How do you grip a surface that mixes positive charges, aromatic rings and small hydroxyl groups? Covering the rings sheds water favorably, but any polar group buried along with them needs a new partner. That is the problem posed by the strands and loops of this site on a YdhG-like domain-containing protein from Microbacterium.

The target sequence: MQKTGVVVDEYLAQVTPAVRRRDAQTLIGLMREVTGREPEMWSGSIVGFGTCRYTYPTGTSGESPILGFAARTTASTLYVLDNVEEHEDALARLGPHTRGKGCVYLKDLERNDLDALRTLFQHAYDEVVAGGQGYAEFTVLD

The starting design, a helical minibinder of 76 residues: MKLGLSAKELEDLAYYIASAGKLNDVDTTKDAIISKYPQLADEAEEVARAFLRYVKENGEEANEESVKRFFREEAQ

Here is the predicted structure of the unmutated complex.
């Protein structure tokens, strides 16, 4: 992935619907708190926090944010790394959501437990800082 | 289209996309691709749209079987 240089506030001004834009501000606050970093725009219109290098067992490598989210029309996509299933305690408390292997999808954060979200973000952050869990190796660059 | 992935990596990608659950949605499929292979972030939307065109052209449902078949054919 690459940083695009798009100004985050200019991107957010174009986000629809209004609930998506409101929720994006909430996610920025939480991810800034967990990572201690400011948001930057990345490839695929992802709001990212921090910079790490990833390397897969195949030798494929690149850069990505440490944490990130995407403000999509139908839901916020949370990029929470690796095996979402290892976080069932926080997911059970989270409230309404759908999920895949490495993403969680939220339609309205007023319906969600923000402490559960913070726990998920802290777990993902700590795994990257610790260097990964064997799916990939991570090195924080900032 | 060429993604620079091995046949096994394409199979793993198909499984990962299928796990997202909303295969008819471009954004969900795009985010699944980026989540699995961040190096594809610039290609992910085109790949997602190509998959949805593939299932439409073949009269298929967007599901685990069709996404596996799509990537297997892309590997040829």
């Amino acid at each position: 992935m690459q940083k695009t240089g798009v100004v985050v506030d200019e991107y957010l001004a174009q986000v629809t619907p209004a609930v998506r834009r409101r929720d994006a501000q909430t996610l920025i606050g939480l991810m800034r708190e967990v990572t201690g970093r400011e948001p930057e725009m990345w490839s695929g219109s992802i709001v990212g926090f921090g910079t790490c290098r990833y390397t897969y067992p195949t030798g494929t490598s690149g850069e990505s944010p440490i944490l990130g989210f995407a403000a999509r029309t139908t839901a916020s996509t949370l990029y929470v790394l690796d095996n979402v299933e290892e976080h069932e305690d926080a997911l059970a408390r989270l409230g309404p959501h759908t999920r895949g292997k490495g993403c969680v999808y939220l339609k309205d954060l007023e319906r969600n437990d923000l402490d559960a979200l913070r726990t998920l973000f802290q777990h993902a952050y700590d795994e990257v800082v610790a260097g990964g869990q064997g799916y990939a190796e991570f090195t924080v660059l900032d | 289209m060429k993604l620079g992935l091995s046949a096994k990596e394409l199979e793993d990608l198909a499984y990962y996309i299928a796990s997202a659950g909303k295969l008819n949605d471009v954004d969900t499929t795009k985010d699944a691709i980026i989540s699995k292979y961040p190096q594809l972030a610039d290609e992910a939307e085109e790949v997602a749209r190509a998959f949805l065109r593939y299932v439409k052209e073949n009269g298929e449902e967007a599901n685990e079987e069709s996404v596996k078949r799509f990537f297997r054919e892309e590997a040829q």

All structures and binding effects here are computed, not measured. Each round applies mutations to the running best binder, and only improvements carry forward.

## Round 1

Is the G4K, D31E, D42S variant predicted to enhance affinity, reduce it or leave it alone? It reduces predicted affinity sharply.

Asp31, on the binder's second helix, starts with a salt bridge to target Arg72 and hydrogen bonds to target Thr77 and Tyr79. The variant has no reliable placement. Glutamate may be too long for that network, though the more peripheral mutations could contribute.

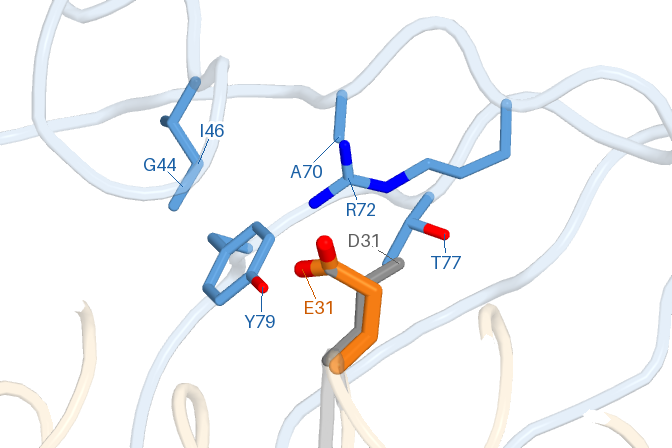
D31E laid onto the earlier pose, with the old side chain gray, the new one orange, and target residues including Arg72, Thr77 and Tyr79 blue. Dashes in these pictures mark polar contacts in a single prediction; a bond that most other predictions lack is treated as absent in the text.

## Round 2

Are S35E, Y37V and A41S a predicted improvement on the running best? No, a large step backward.

Binder Ser35, Tyr37 and Ala41 originally rest against target Tyr79, Tyr56 and Ser43, respectively. The variant cannot be placed confidently, so the blame remains unassigned.

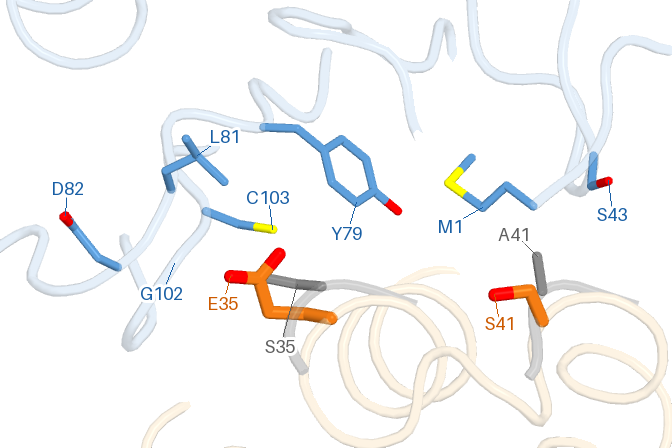
S35E and A41S laid onto the earlier pose, with target Ser43 and Tyr79.

## Round 3

Which way does binding move with K30L and V67L? Upward: predicted binding improves, and both mutations carry forward.

Binder Lys30 holds a positive charge beside target Arg72, whereas leucine only grazes it. Relief of that repulsion probably outweighs a lost hydrogen bond from binder Ser19 to the backbone of target Lys101. V67L, away from the interface on the fourth helix, may also contribute.

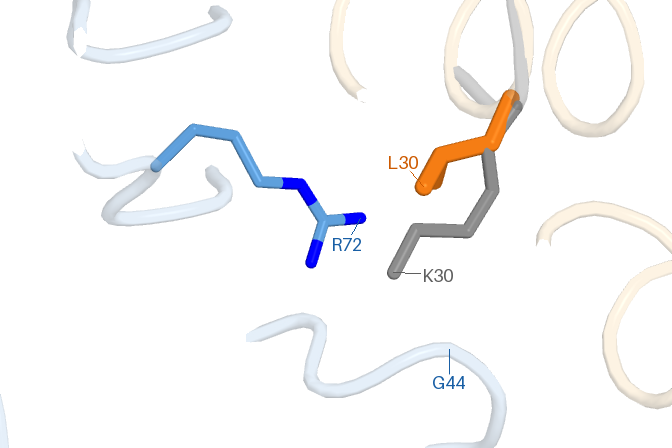
K30L with target Gly44 and Arg72.

## Round 4

Do I34V and Q39E enhance, reduce or preserve affinity? They greatly reduce predicted affinity.

Binder Ile34 nestles against target Met1, Ile46 and Tyr79, while binder Gln39 hydrogen-bonds through its backbone to target Tyr54. No dependable pose survives, perhaps because of the smaller hydrophobic side chain, the added charge or both.

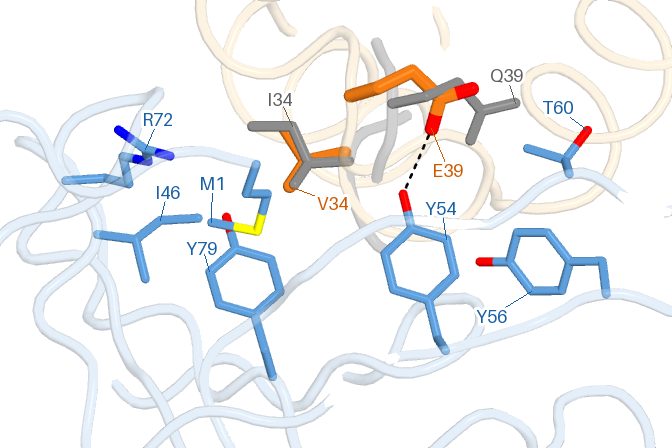
I34V and Q39E with target Ile46, Tyr54 and Tyr79.

## Round 5

Should I34E with A41S beat the running best? No, the prediction is far worse.

The binder loses its well-defined placement. Putting a carboxylate into the greasy patch around target Ile46 is plausibly costly, although A41S also alters a side chain touching target Ser43.

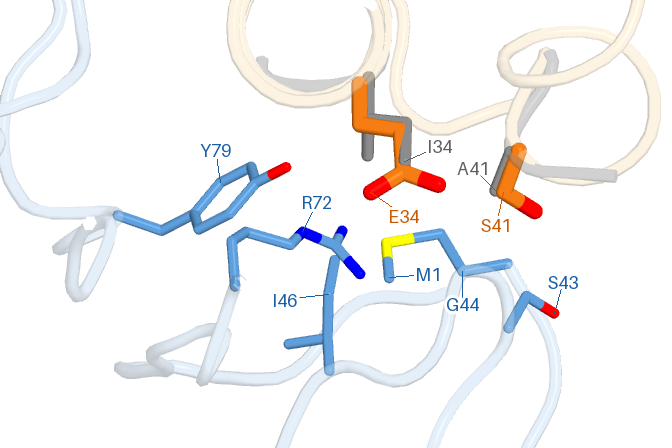
I34E and A41S laid onto the earlier pose, with target Ser43, Ile46 and Tyr79.

## Round 6

Where do S19A and P38F take binding? In neither direction: predicted binding is about the same, so neither is kept.

Binder Pro38, in a loop, touches target Met1, Tyr54 and Tyr56. Phenylalanine extends to target Ser64 and Phe138 and trades the Tyr56 packing for a backbone hydrogen bond. Binder Tyr37 gains target Tyr135, and binder Ala19 stays against target Lys101. Broader contact brings no evident benefit here.

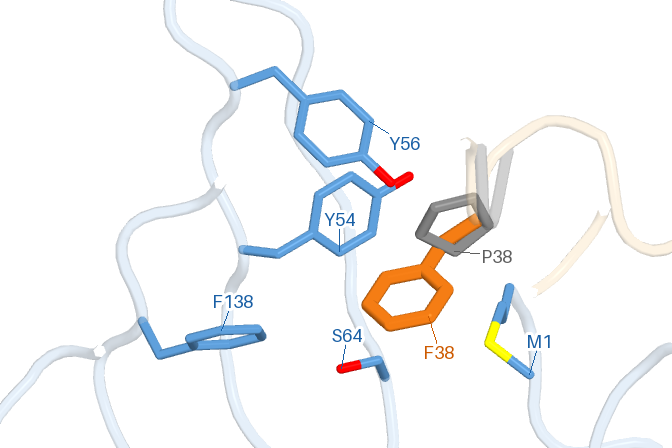
P38F with target Met1, Tyr54, Tyr56, Ser64 and Phe138.

## Round 7

Is the L30V, Y37E, A41V variant affinity-enhancing, affinity-reducing or neutral? It is predicted to be neutral, and the running best stands.

Binder positions 30 and 37 only brush target Arg72 and Tyr56, before and after, which may explain their tolerance. On the third helix, binder Val41 keeps target Ser43 and adds target Met1.

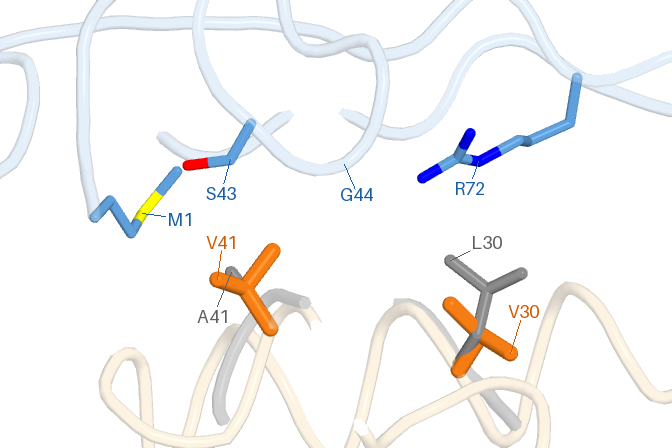
A41V and L30V with target Met1, Ser43 and Arg72.

## Round 8

Do S19A, K22Q and P38F improve on the running best? Yes, a predicted improvement, and all three carry forward.

Only K22Q separates this variant from round 6, so it earns the credit in this setting. The binder's loop lysine sits near target Lys107, while glutamine hydrogen-bonds to target Thr98, apparently exchanging repulsion for attraction. Binder Ala19 and Phe38 repeat their earlier contacts, and binder Ile34 loses target Met1.

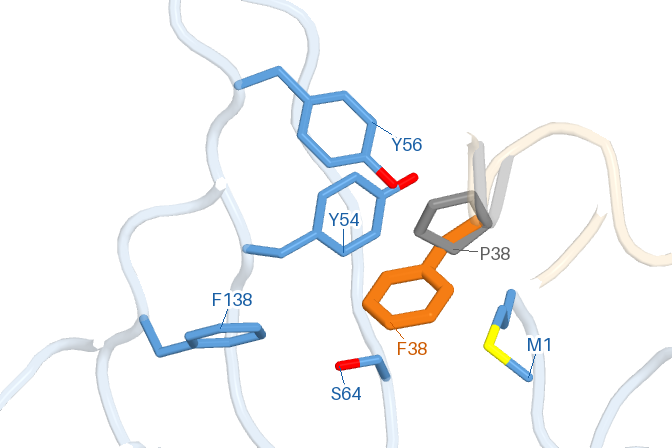
P38F with target Tyr54, Tyr56 and Phe138.

## Round 9

In which direction do Q22Y and D27Q shift binding? Steeply downward, by prediction.

Binder Tyr22 keeps the hydrogen bond to target Thr98, and binder Gln27 stays against target Arg72 while bonding to the backbone of target Thr73. Those contacts hardly explain the fall. Possible costs are the missing negative charge near Arg72 and a lost backbone hydrogen bond from binder Lys36 to target Tyr56.

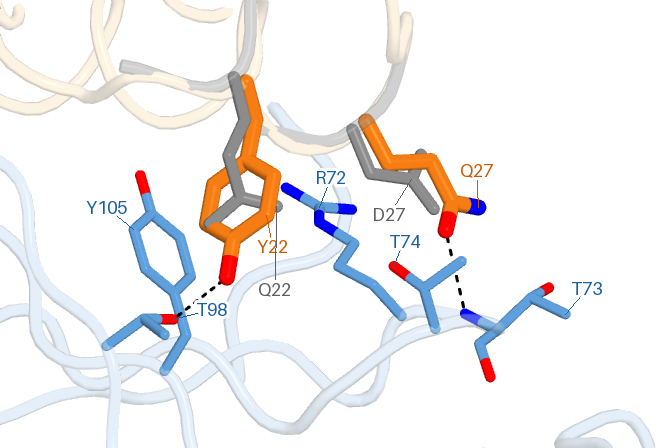
D27Q and Q22Y with target Arg72, Thr73 and Thr98.

## Round 10

Do D27I and D31F raise affinity, lower it or neither? They lower predicted affinity drastically.

Both binder aspartates lie against target Arg72, and the variant finds no convincing pose. Hydrophobic replacements probably leave that arginine and the nearby target hydroxyls short of partners.

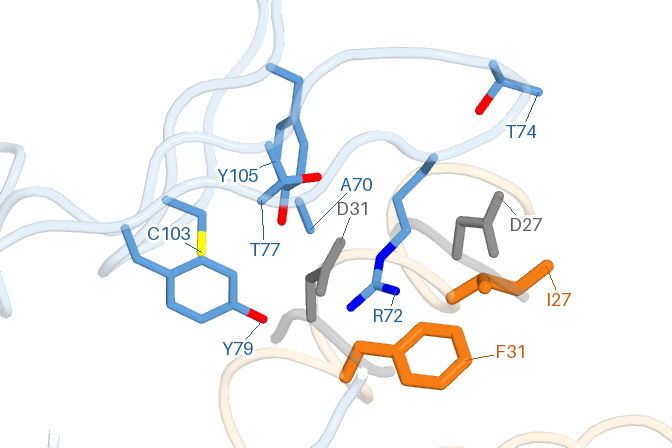
D31F and D27I laid onto the earlier pose, with target Arg72, Thr77 and Tyr79.

## Round 11

Are Y15F, D27Q and D31Q expected to be an improvement? No, a major setback, with no trustworthy pose.

Glutamine can form hydrogen bonds but cannot replace binder Asp31's salt bridge, suggesting that polarity alone is insufficient. Y15F clouds that reading by removing a hydroxyl from the binder ring that leans on target Lys101.

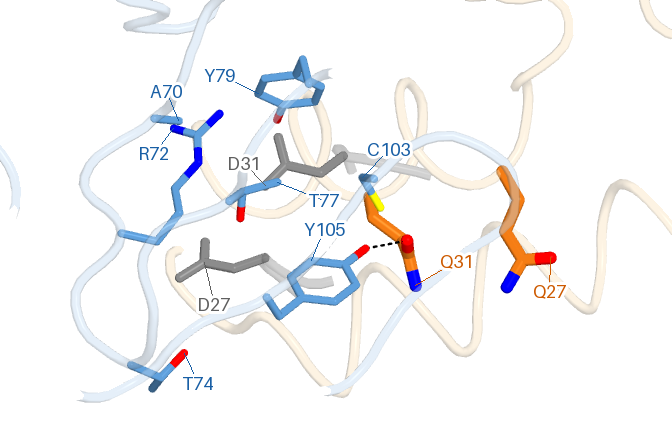
D31Q and D27Q with target Arg72, Thr77 and Tyr79.

## Round 12

Which way do A20L, T28E and A32P send binding? Downward: predicted binding deteriorates severely.

All three binder positions lie near target Tyr105, and the variant's placement is uncertain. Leucine may crowd the interface, glutamate may bury a charge, and proline may distort the second helix.

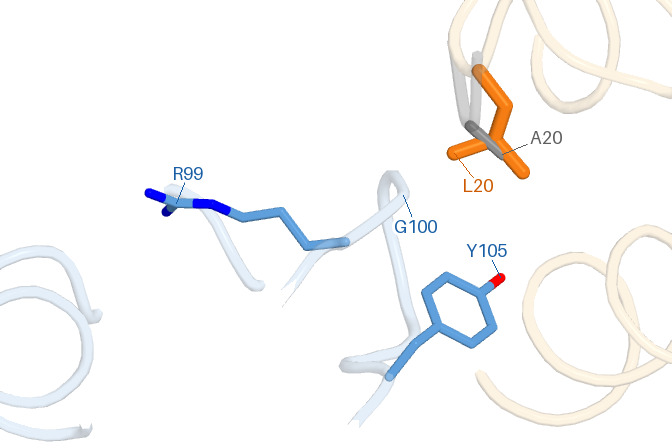
A20L laid onto the earlier pose, with target Arg99, Gly100 and Tyr105.

## Round 13

Is Y16S with T29I helpful, harmful or neutral for affinity? The pair enhances predicted affinity and joins the running best.

The contacts do not explain why. Binder Tyr16, on the first helix, lies against target Lys101 and hydrogen-bonds to the backbone of target Gly102, while serine merely skims Lys101. Binder position 29 makes no lasting target contact either way.

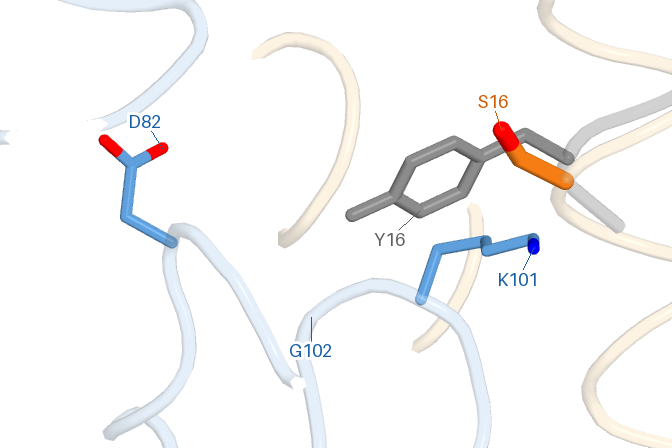
Y16S with target Asp82, Lys101 and Gly102.

## Round 14

Do E9A and K36D outperform the running best? No, they are a long step backward in predicted binding.

Binder Glu9 and Lys36 only graze target Thr58 and Tyr56. Alanine loses its contact, and aspartate brushes target Tyr56 and Lys101. Meanwhile, binder Tyr15 and Ala19 lose their packing against Lys101, so the damage may be indirect.

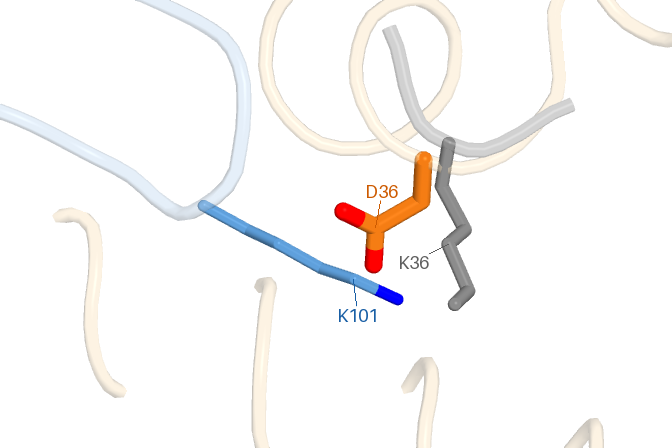
K36D with target Lys101.

## Round 15

How does binding shift with I34V and Q39S? Downward: predicted binding weakens.

Binder Val34 retains target Tyr79 but loses target Ile46. Binder Ser39 keeps the backbone hydrogen bond to target Tyr54 but loses target Thr60. The shorter side chains seem to loosen the fit, as binder Gln22 and Ala41 also let go of target Thr98 and Ser43.

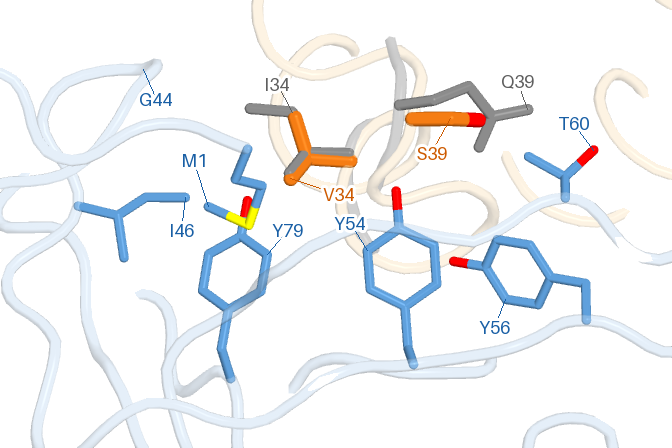
I34V and Q39S with target Ile46, Tyr54, Thr60 and Tyr79.

## Round 16

Do D25S, D31S and S35N strengthen, weaken or preserve affinity? They weaken predicted affinity greatly, leaving no credible pose.

Serine is probably too short, as well as uncharged, to replace binder Asp31. The other mutations could disturb binder Asp25's hydrogen bond to target Thr74 and binder Ser35's fit against target Tyr79 and Gly102.

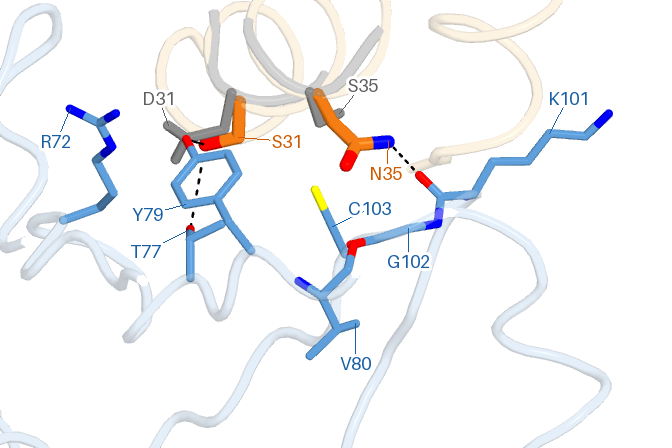
D31S and S35N with target Arg72, Thr77, Tyr79 and Gly102.

## Round 17

Is Q22K with D31E a predicted improvement? No, it falls far behind and cannot be reliably placed.

Q22K reverses the helpful mutation of round 8, presumably restoring repulsion with target Lys107. D31E again lengthens the acid facing target Arg72, which may spoil its geometry despite preserving the charge.

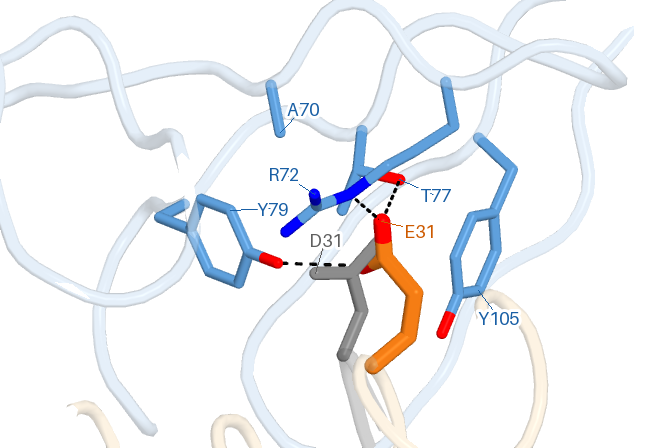
D31E with target Arg72, Thr77 and Tyr79.

## What this target wants

The overall best comes from round 13 and carries Y16S, S19A, K22Q, T29I, K30L, P38F and V67L. It is predicted to bind far better than the start, with a confidently modelled interface.

Its sequence: MKLGLSAKELEDLAYSIAAAGQLNDVDTILDAIISKYFQLADEAEEVARAFLRYVKENGEEANEESLKRFFREEAQ

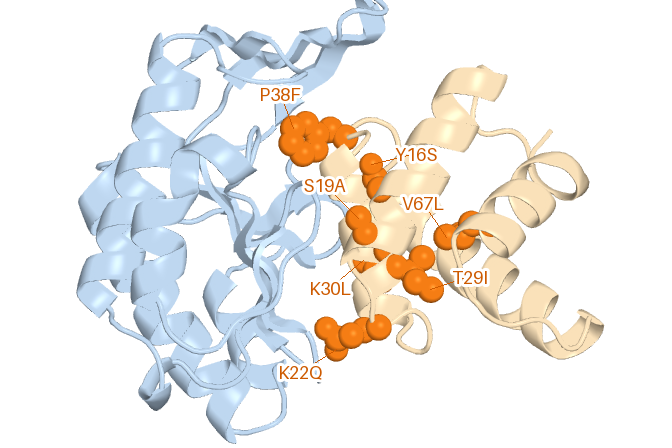
The final complex, with the target pale blue, the binder pale orange and side chains that differ from the start as orange spheres.

The predictions favor an aspartate at binder position 31, joining target Arg72, Thr77 and Tyr79. Every variant replacing it fares far worse, though none changes it alone. They also favor isoleucine at binder position 34 to reach target Ile46 and Tyr79, with binder Asp27 and a small Ser35 nearby.

Around that core, binder Tyr15 and Ala19 rest on target Lys101, a compact binder Ala20 meets target Tyr105, and the binder's loop backbone at 38 and 39 bonds to target Tyr56 and Tyr54. Either proline or phenylalanine appears acceptable at 38.

Near the target's positive charges, the predictions favor uncharged binder residues over lysine: glutamine at 22, and leucine or valine at 30. They argue against shrinking or charging position 34, loosening the hold on target Lys101 and, more tentatively, introducing bulk, charge or proline near target Tyr105.